Mutating an antibody Fv against hydroxymyristoyl-ACP dehydratase

The target is hydroxymyristoyl-ACP dehydratase from Nitrospirota.

Target sequence: MRSIKNEIERCMKDFEMSGGGELRADFIFPEDFVGFQGHFPGNKILPGVCQIQCVVSMVEKWKGKGAALKEIVLAKFLSPVSPSEEMECSVKVVEENSEELILKASFSRNSKKTAEMKLRIQIKQDRR

Starting Fv, numbered sequentially along each chain: VH: EVQLVQSGAEVKKPGASVKVSCKASGYSIDDVLFHWVRQAPGQGLEWIGGILPANGNTFYRRKFQGRVTMTADTSTSTVYMELSSLRSEDTAVYYCARRYFNEHDDEDYWGQGTLVTVSS VL: DVQVTQSPSSLSASVGDRVTITCRSSQSVPRFNDDMTISWYLHKPGKAPQLLIYETSKLESGVPDRFSGSGSGTDFTLTISSLQPEDFATYYCQQGSLTRWTFGQGTKVEIK

Structure prediction before any mutation:
């Protein structure tokens, strides 16, 4: 079976990072994306947990290390996300130390915000 | 109607473990956060931790780190809390509660509570 | 690691009285757009806690409008405009993130 994490990573494109801990990437989820299974019959909507994993995966790509979600400070999902819709995810690091990040992230479709979140993420230290 | 049904009361000896279940009826738990809260006799409400069943992420209060394990079975819409190395001060009513974080309302639902008694 | 302190710890009141309970956070915890919010719960022995107020001032469905919440920053207030017999209970403010909760120590409202 494909893991949902690996499937999300395949949906990421145009990843970019800039100075000061700012990241962006685009995501497009195909009709057969595993995250739509059972969510919902006759009306496929991307689960919020998949959107959170998108952000975690962007952090992993930025750091070149594994990452773990330690806290969801807040999350609001303002509009549903359907298959084949292109979404932009923007990430800004608010605080950082050697082991953890606090960040804000937002998703948008056609420059209209569809989700907002603030996360605390631990960077795994097993390889430097 | 959304309902959380918890497992029945338990009597345990010090040093044992207890596993409390919380079954959510009539819906998927894919985008639901579950929390566990307890109240010891004469005490206030105390948050123990929470779980996001969709990915299995857990969030434990530091006081319980190392003694608590929270798990979920999404196929049966059930979450579990296991507390090990029980002491008399763990005697309490244990509640599960849930919250959506998708674009739904902020309505909470609580289980009926499970009395766990730890005595010699 | 937010700490939340309620005042008073207990109070005695009569039916019809106006009751005010305050809740103070040990630090301002920014929410989305730097808004901080708090929830208020009612708890009676033998029953599950009942949500009264969420997002500082929003009334939960089915909760009478004699309950109101206000506040900002680190200071929040629950007000009961005219206490009813069913309102004698312990009240808790709750703050924290979506995945980490902190309860105040509680305020017991007793019949005078």

All structures and binding effects described here are predicted by computation, and none is measured in a laboratory.

The first variant combines H:Phe59Ser and H:Phe101Gly (H: and L: mark the heavy and light chains; target residues have no prefix). H:Phe59 in CDR-H2 rests against Lys70, and H:Phe101 in CDR-H3 covers Gly48, Ile52 and Phe77. The variant is far inferior to the starting sequence by the score. It cannot be placed reliably on the target, plausibly because losing both rings removes much of the nonpolar contact surface.

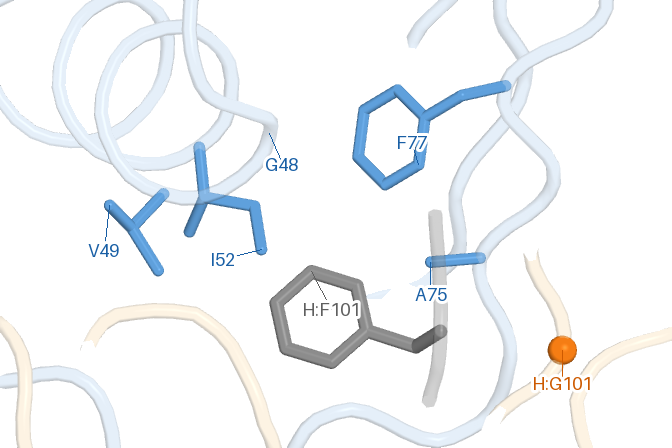
H:Phe101Gly is overlaid on the parent pose, with the old side chain gray, the new residue orange, and target residues including Gly48, Ile52 and Phe77 blue. The close-ups each come from a single predicted structure, whose polar contacts are dashed; the text follows the consensus of the predictions, so the two can differ.

Next, H:Asn57Val changes a CDR-H2 residue that grazes Leu69, and L:Thr99Asn changes a CDR-L3 residue that lies against Ile72 and hydrogen-bonds to its backbone. The pair is expected to hurt greatly. The binder shifts: L:Asn99 bonds to the backbone of Lys70 and Ile72, H:Val57 finds no lasting partner, and H:Leu52 and L:Ser97 lose their packing on Val49 and Val73, respectively. The longer asparagine may fit only by displacing the binder.

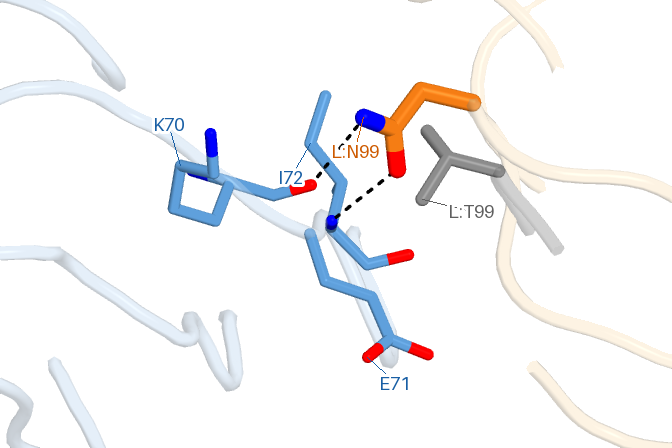
L:Thr99Asn is shown with target Lys70, Glu71 and Ile72.

L:Pro30Ile is paired with L:Leu98Arg. The CDR-L1 proline has no consistent contact, while L:Leu98 in CDR-L3 pairs its backbone with Ile72 and Val73 and nestles against Ile72, Leu74 and Ala75. By the score, this variant is far inferior. No dependable binding mode emerges, perhaps because a charged side chain is costly in that nonpolar site.

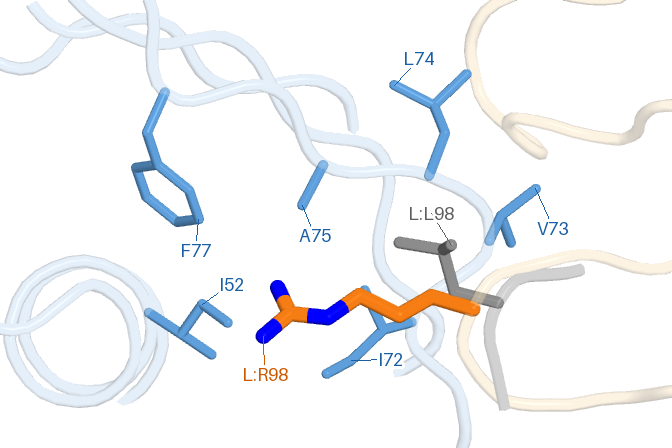
L:Leu98Arg is overlaid on the parent pose near target Ile72, Leu74 and Ala75.

L:Phe32Ile and L:Arg100Tyr replace a CDR-L1 ring with no stable contact and a CDR-L3 arginine that touches Glu71 near the like charge of Arg120. They are expected to hurt badly, and the binder's position becomes uncertain. Any relief of repulsion seems outweighed, though the contacts do not show by what.

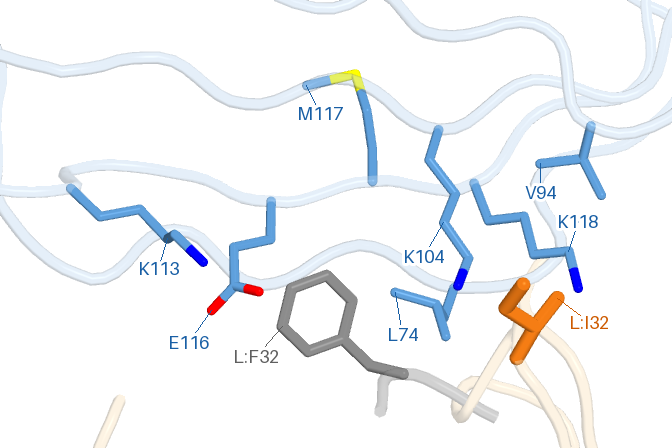
L:Phe32Ile is overlaid on the parent pose near target Leu74, Lys104 and Lys118.

In CDR-H3, H:Phe101Gln and H:Glu103Leu alter two residues that touch Phe77, the first also meeting Gly48 and Ile52. The result is inferior by the score. H:Leu103 keeps the Phe77 contact, but H:Gln101 no longer holds the target. A polar amide is probably a poor substitute for a ring on this hydrophobic patch.

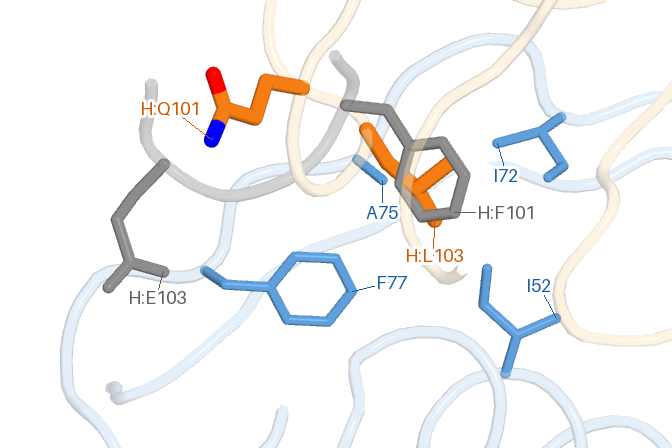
H:Phe101Gln and H:Glu103Leu are shown with target Ile52, Ile72, Ala75 and Phe77.

Another variant carries H:Glu103Val and L:Ser97Trp. The glutamate lies on Phe77, while the CDR-L3 serine hydrogen-bonds to Glu71 and touches Val73. These mutations are expected to hurt greatly, and they yield no trustworthy model of the complex. Tryptophan may be too large for the serine's place, although the valine could contribute.

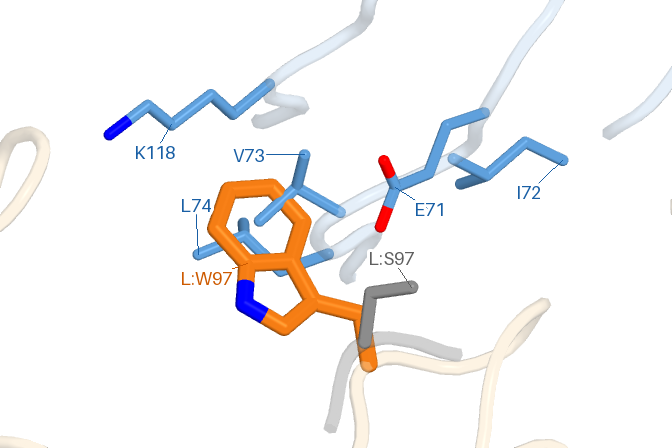
L:Ser97Trp is overlaid on the parent pose near target Glu71, Ile72 and Val73.

H:Asn102Lys changes a residue that only brushes Phe77, and L:Thr99Met removes the threonine bonded to the Ile72 backbone. The variant is far inferior by the score, with no well-defined pose. Methionine is longer than threonine and lacks its hydroxyl, so it may fit poorly against the target strand.

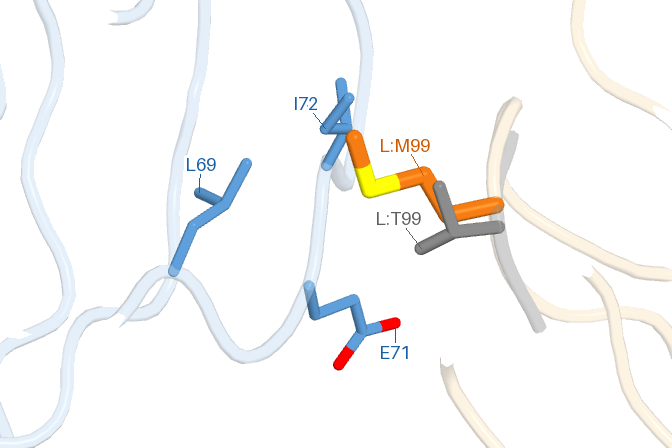
L:Thr99Met is overlaid on the parent pose near target Leu69, Glu71 and Ile72.

H:Leu52Phe enlarges a CDR-H2 residue resting on Val49, while L:Phe32Asp puts a charge where there is no regular contact. Together they are expected to hurt considerably. Yet H:Phe52 reaches Val49, Ile52 and Ile72, and L:Asp32 forms salt bridges with Lys104 and Lys118. H:Glu103 does leave Phe77, but the contacts do not readily explain so large a decline.

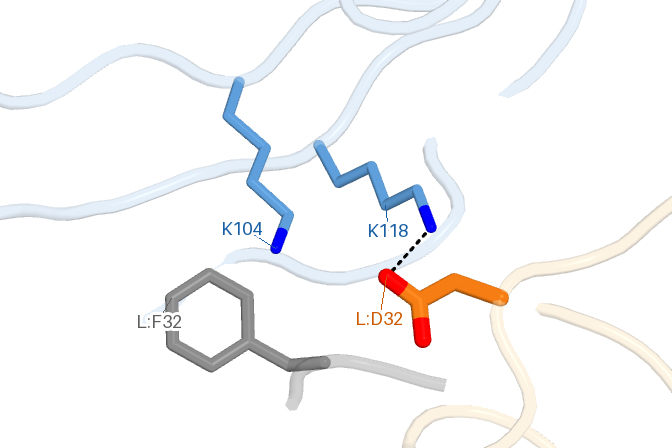
L:Phe32Asp is shown with target Lys104 and Lys118.

H:Ala54Met lengthens a CDR-H2 residue touching Val49, and L:Ser97Thr adds a methyl group to the serine beside Glu71 and Val73. This variant is superior by the score and becomes the parent sequence. H:Met54 spreads across Ile4, Pro47, Val49 and Cys50, while L:Thr97 keeps the serine's hydrogen bond and packing. Fuller coverage of the nonpolar surface around Val49 is the likely benefit, though neither mutation is tested alone.

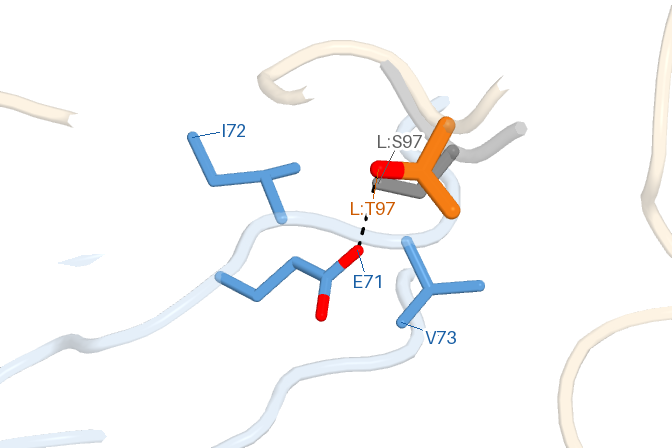
L:Ser97Thr is shown with target Glu71, Ile72 and Val73.

On this parent, H:Phe59Trp changes the ring against Lys70, and L:Leu98His changes the leucine among Ile72, Leu74 and Ala75. The pair is expected to hurt greatly. H:Trp59 trades packing for a hydrogen bond to the Lys70 backbone, and L:His98 keeps the leucine's neighbors while bonding to the Ala75 backbone. The new bonds may not repay the cost of burying more polar groups.

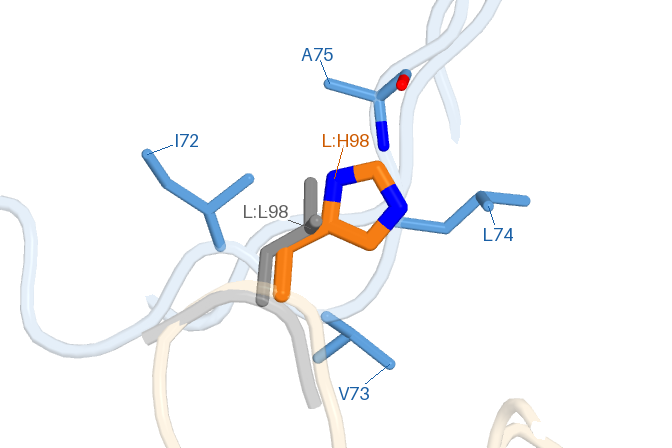
L:Leu98His is shown with target Ile72, Val73, Leu74 and Ala75.

H:Asn55Leu and H:Asn57Thr replace CDR-H2 asparagines that skim Val49 and Leu69, respectively. They are expected to help, and both join the parent sequence. H:Leu55 now sits against Val49, H:Thr57 remains marginal, and elsewhere L:Phe32 gains contact with Ile102. Exchanging an amide for a hydrocarbon beside Val49 seems the best explanation, although the threonine may share in the gain.

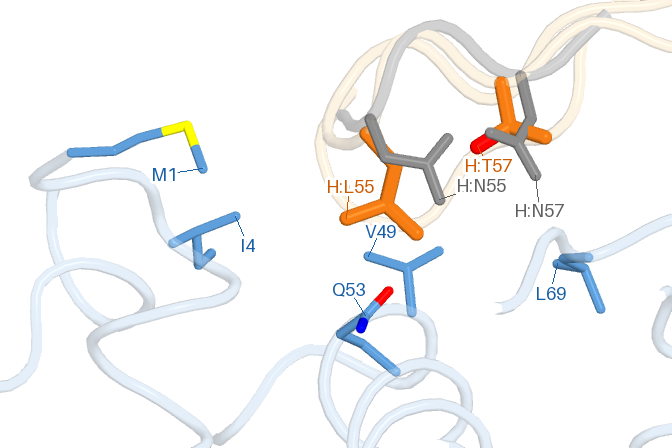
H:Asn55Leu and H:Asn57Thr are shown with target Ile4, Val49, Gln53 and Leu69.

In CDR-L3, L:Thr97His and L:Leu98Arg alter the threonine at Glu71 and Val73 and the leucine at Ile72, Leu74 and Ala75. By the score, the result is far inferior to the parent sequence. L:His97 preserves the threonine's contacts, whereas L:Arg98 loses both the nonpolar packing and the backbone pairing with Ile72, bonding only to the Ala75 backbone. That points to the arginine, in keeping with its earlier appearance.

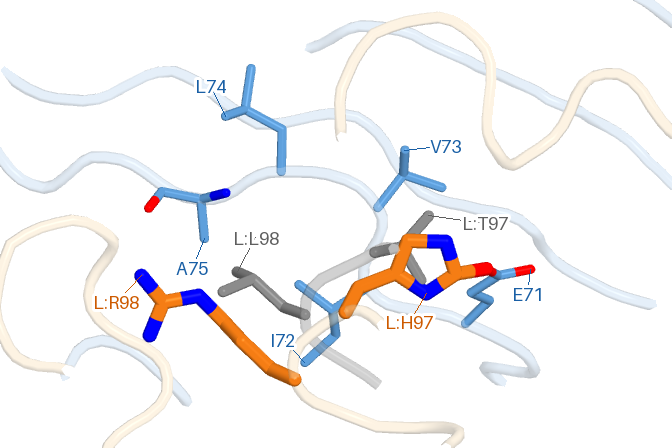
L:Thr97His and L:Leu98Arg are shown with the target strand from Glu71 to Ala75.

H:Asp30Thr accompanies L:Arg31Tyr. The CDR-H1 aspartate lightly touches Gln37 and Val49; the CDR-L1 arginine forms salt bridges with Glu95 and Glu100, lies on Ile102 and approaches Arg120. The variant is about level with the parent sequence by the score and is not kept. H:Thr30 stays peripheral, while L:Tyr31 hydrogen-bonds to Glu71, bonds through its backbone to Lys118, and meets Val73 and Ile102. These contacts may offset the lost salt bridges.

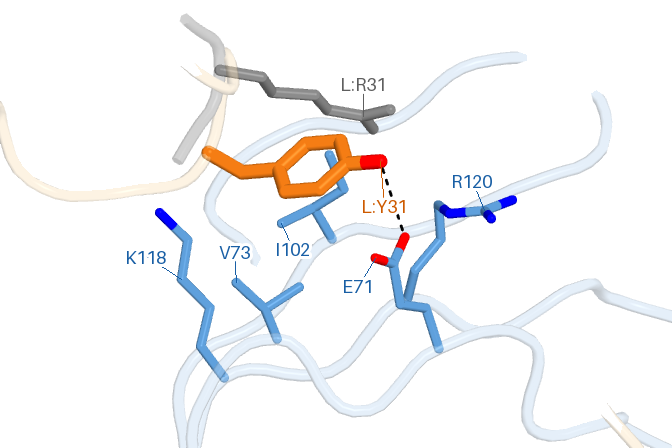
L:Arg31Tyr is shown with target Glu71, Val73, Ile102, Lys118 and Arg120.

L:Asp34Trp replaces a CDR-L1 residue just within reach of Lys118, and L:Thr99Arg replaces the threonine against Ile72. The combination is expected to hurt severely, and no reliable pose is found. Every larger residue tried at L:99 comes with a steep decline, suggesting limited room, though each has a companion mutation.

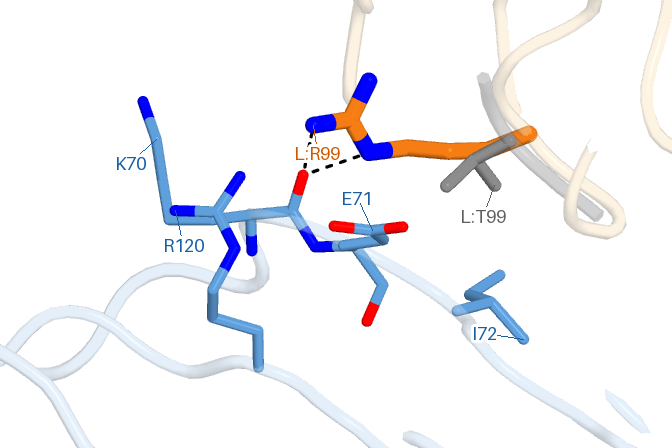
L:Thr99Arg is shown with target Lys70, Glu71, Ile72 and Arg120.

H:His104Tyr changes a CDR-H3 residue at the fringe of Phe77, and L:Phe32Leu changes a ring that now lies on Val73, Ile102 and Lys118. They are expected to make little difference, so the parent sequence stands. H:Tyr104 only brushes the stretch from Phe77 to Pro80, and L:Leu32 just reaches Glu71 and Val73. The ring's packing may matter little, unless the tyrosine compensates.

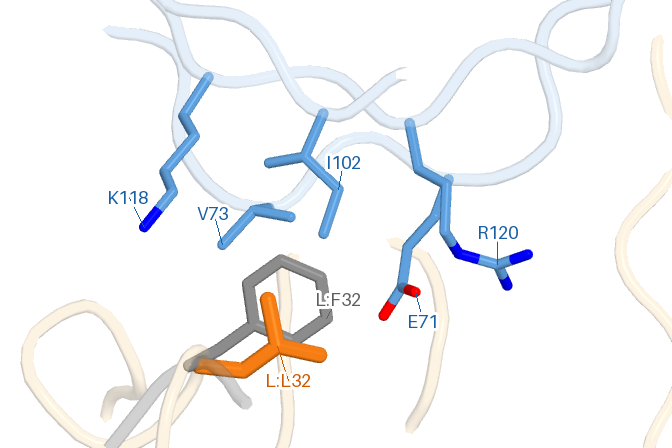
L:Phe32Leu is shown with target Glu71, Val73, Ile102 and Lys118.

The best design carries H:Ala54Met, H:Asn55Leu, H:Asn57Thr and L:Ser97Thr. It is far superior to the starting sequence by the score, and its interface is predicted with confidence.

Final sequence: VH: EVQLVQSGAEVKKPGASVKVSCKASGYSIDDVLFHWVRQAPGQGLEWIGGILPMLGTTFYRRKFQGRVTMTADTSTSTVYMELSSLRSEDTAVYYCARRYFNEHDDEDYWGQGTLVTVSS VL: DVQVTQSPSSLSASVGDRVTITCRSSQSVPRFNDDMTISWYLHKPGKAPQLLIYETSKLESGVPDRFSGSGSGTDFTLTISSLQPEDFATYYCQQGTLTRWTFGQGTKVEIK

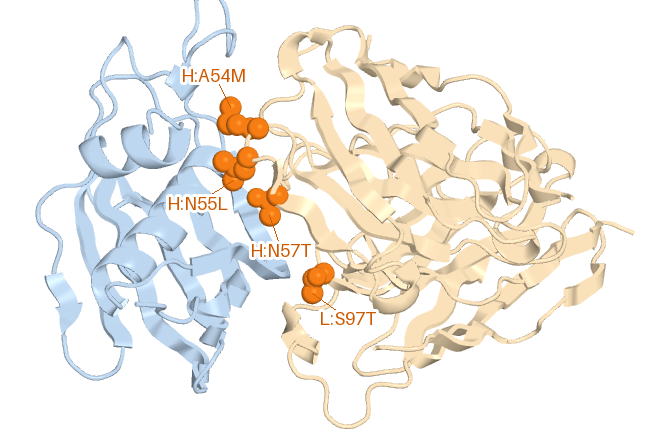
The final complex shows the target in pale blue and the binder in pale orange, with the mutated side chains as orange spheres.

The predictions favor a binder that covers the hydrophobic surface around Val49 and fits closely along the strand from Lys70 to Ala75. On the heavy chain, this means nonpolar side chains such as methionine at H:54 and leucine at H:55, with phenylalanine at H:101 over Val49, Ile52 and Phe77 and at H:59 against Leu69 and Lys70. H:Asp31, never varied, bonds to the backbone of Gly48 and Val49.

Along the strand, they favor a small hydroxyl residue at L:97 for Glu71, leucine at L:98 with its backbone paired to Ile72, and threonine at L:99. CDR-L1 adds salt bridges and packing but appears more tolerant, accepting tyrosine at L:31 or leucine at L:32. Since all mutations come in pairs, the changes to avoid are inferred: charged or polar residues at L:98, larger ones at L:99, tryptophan at L:97, and loss of either heavy-chain phenylalanine at the interface. Extra hydrogen bonds or salt bridges do not by themselves ensure better predicted binding.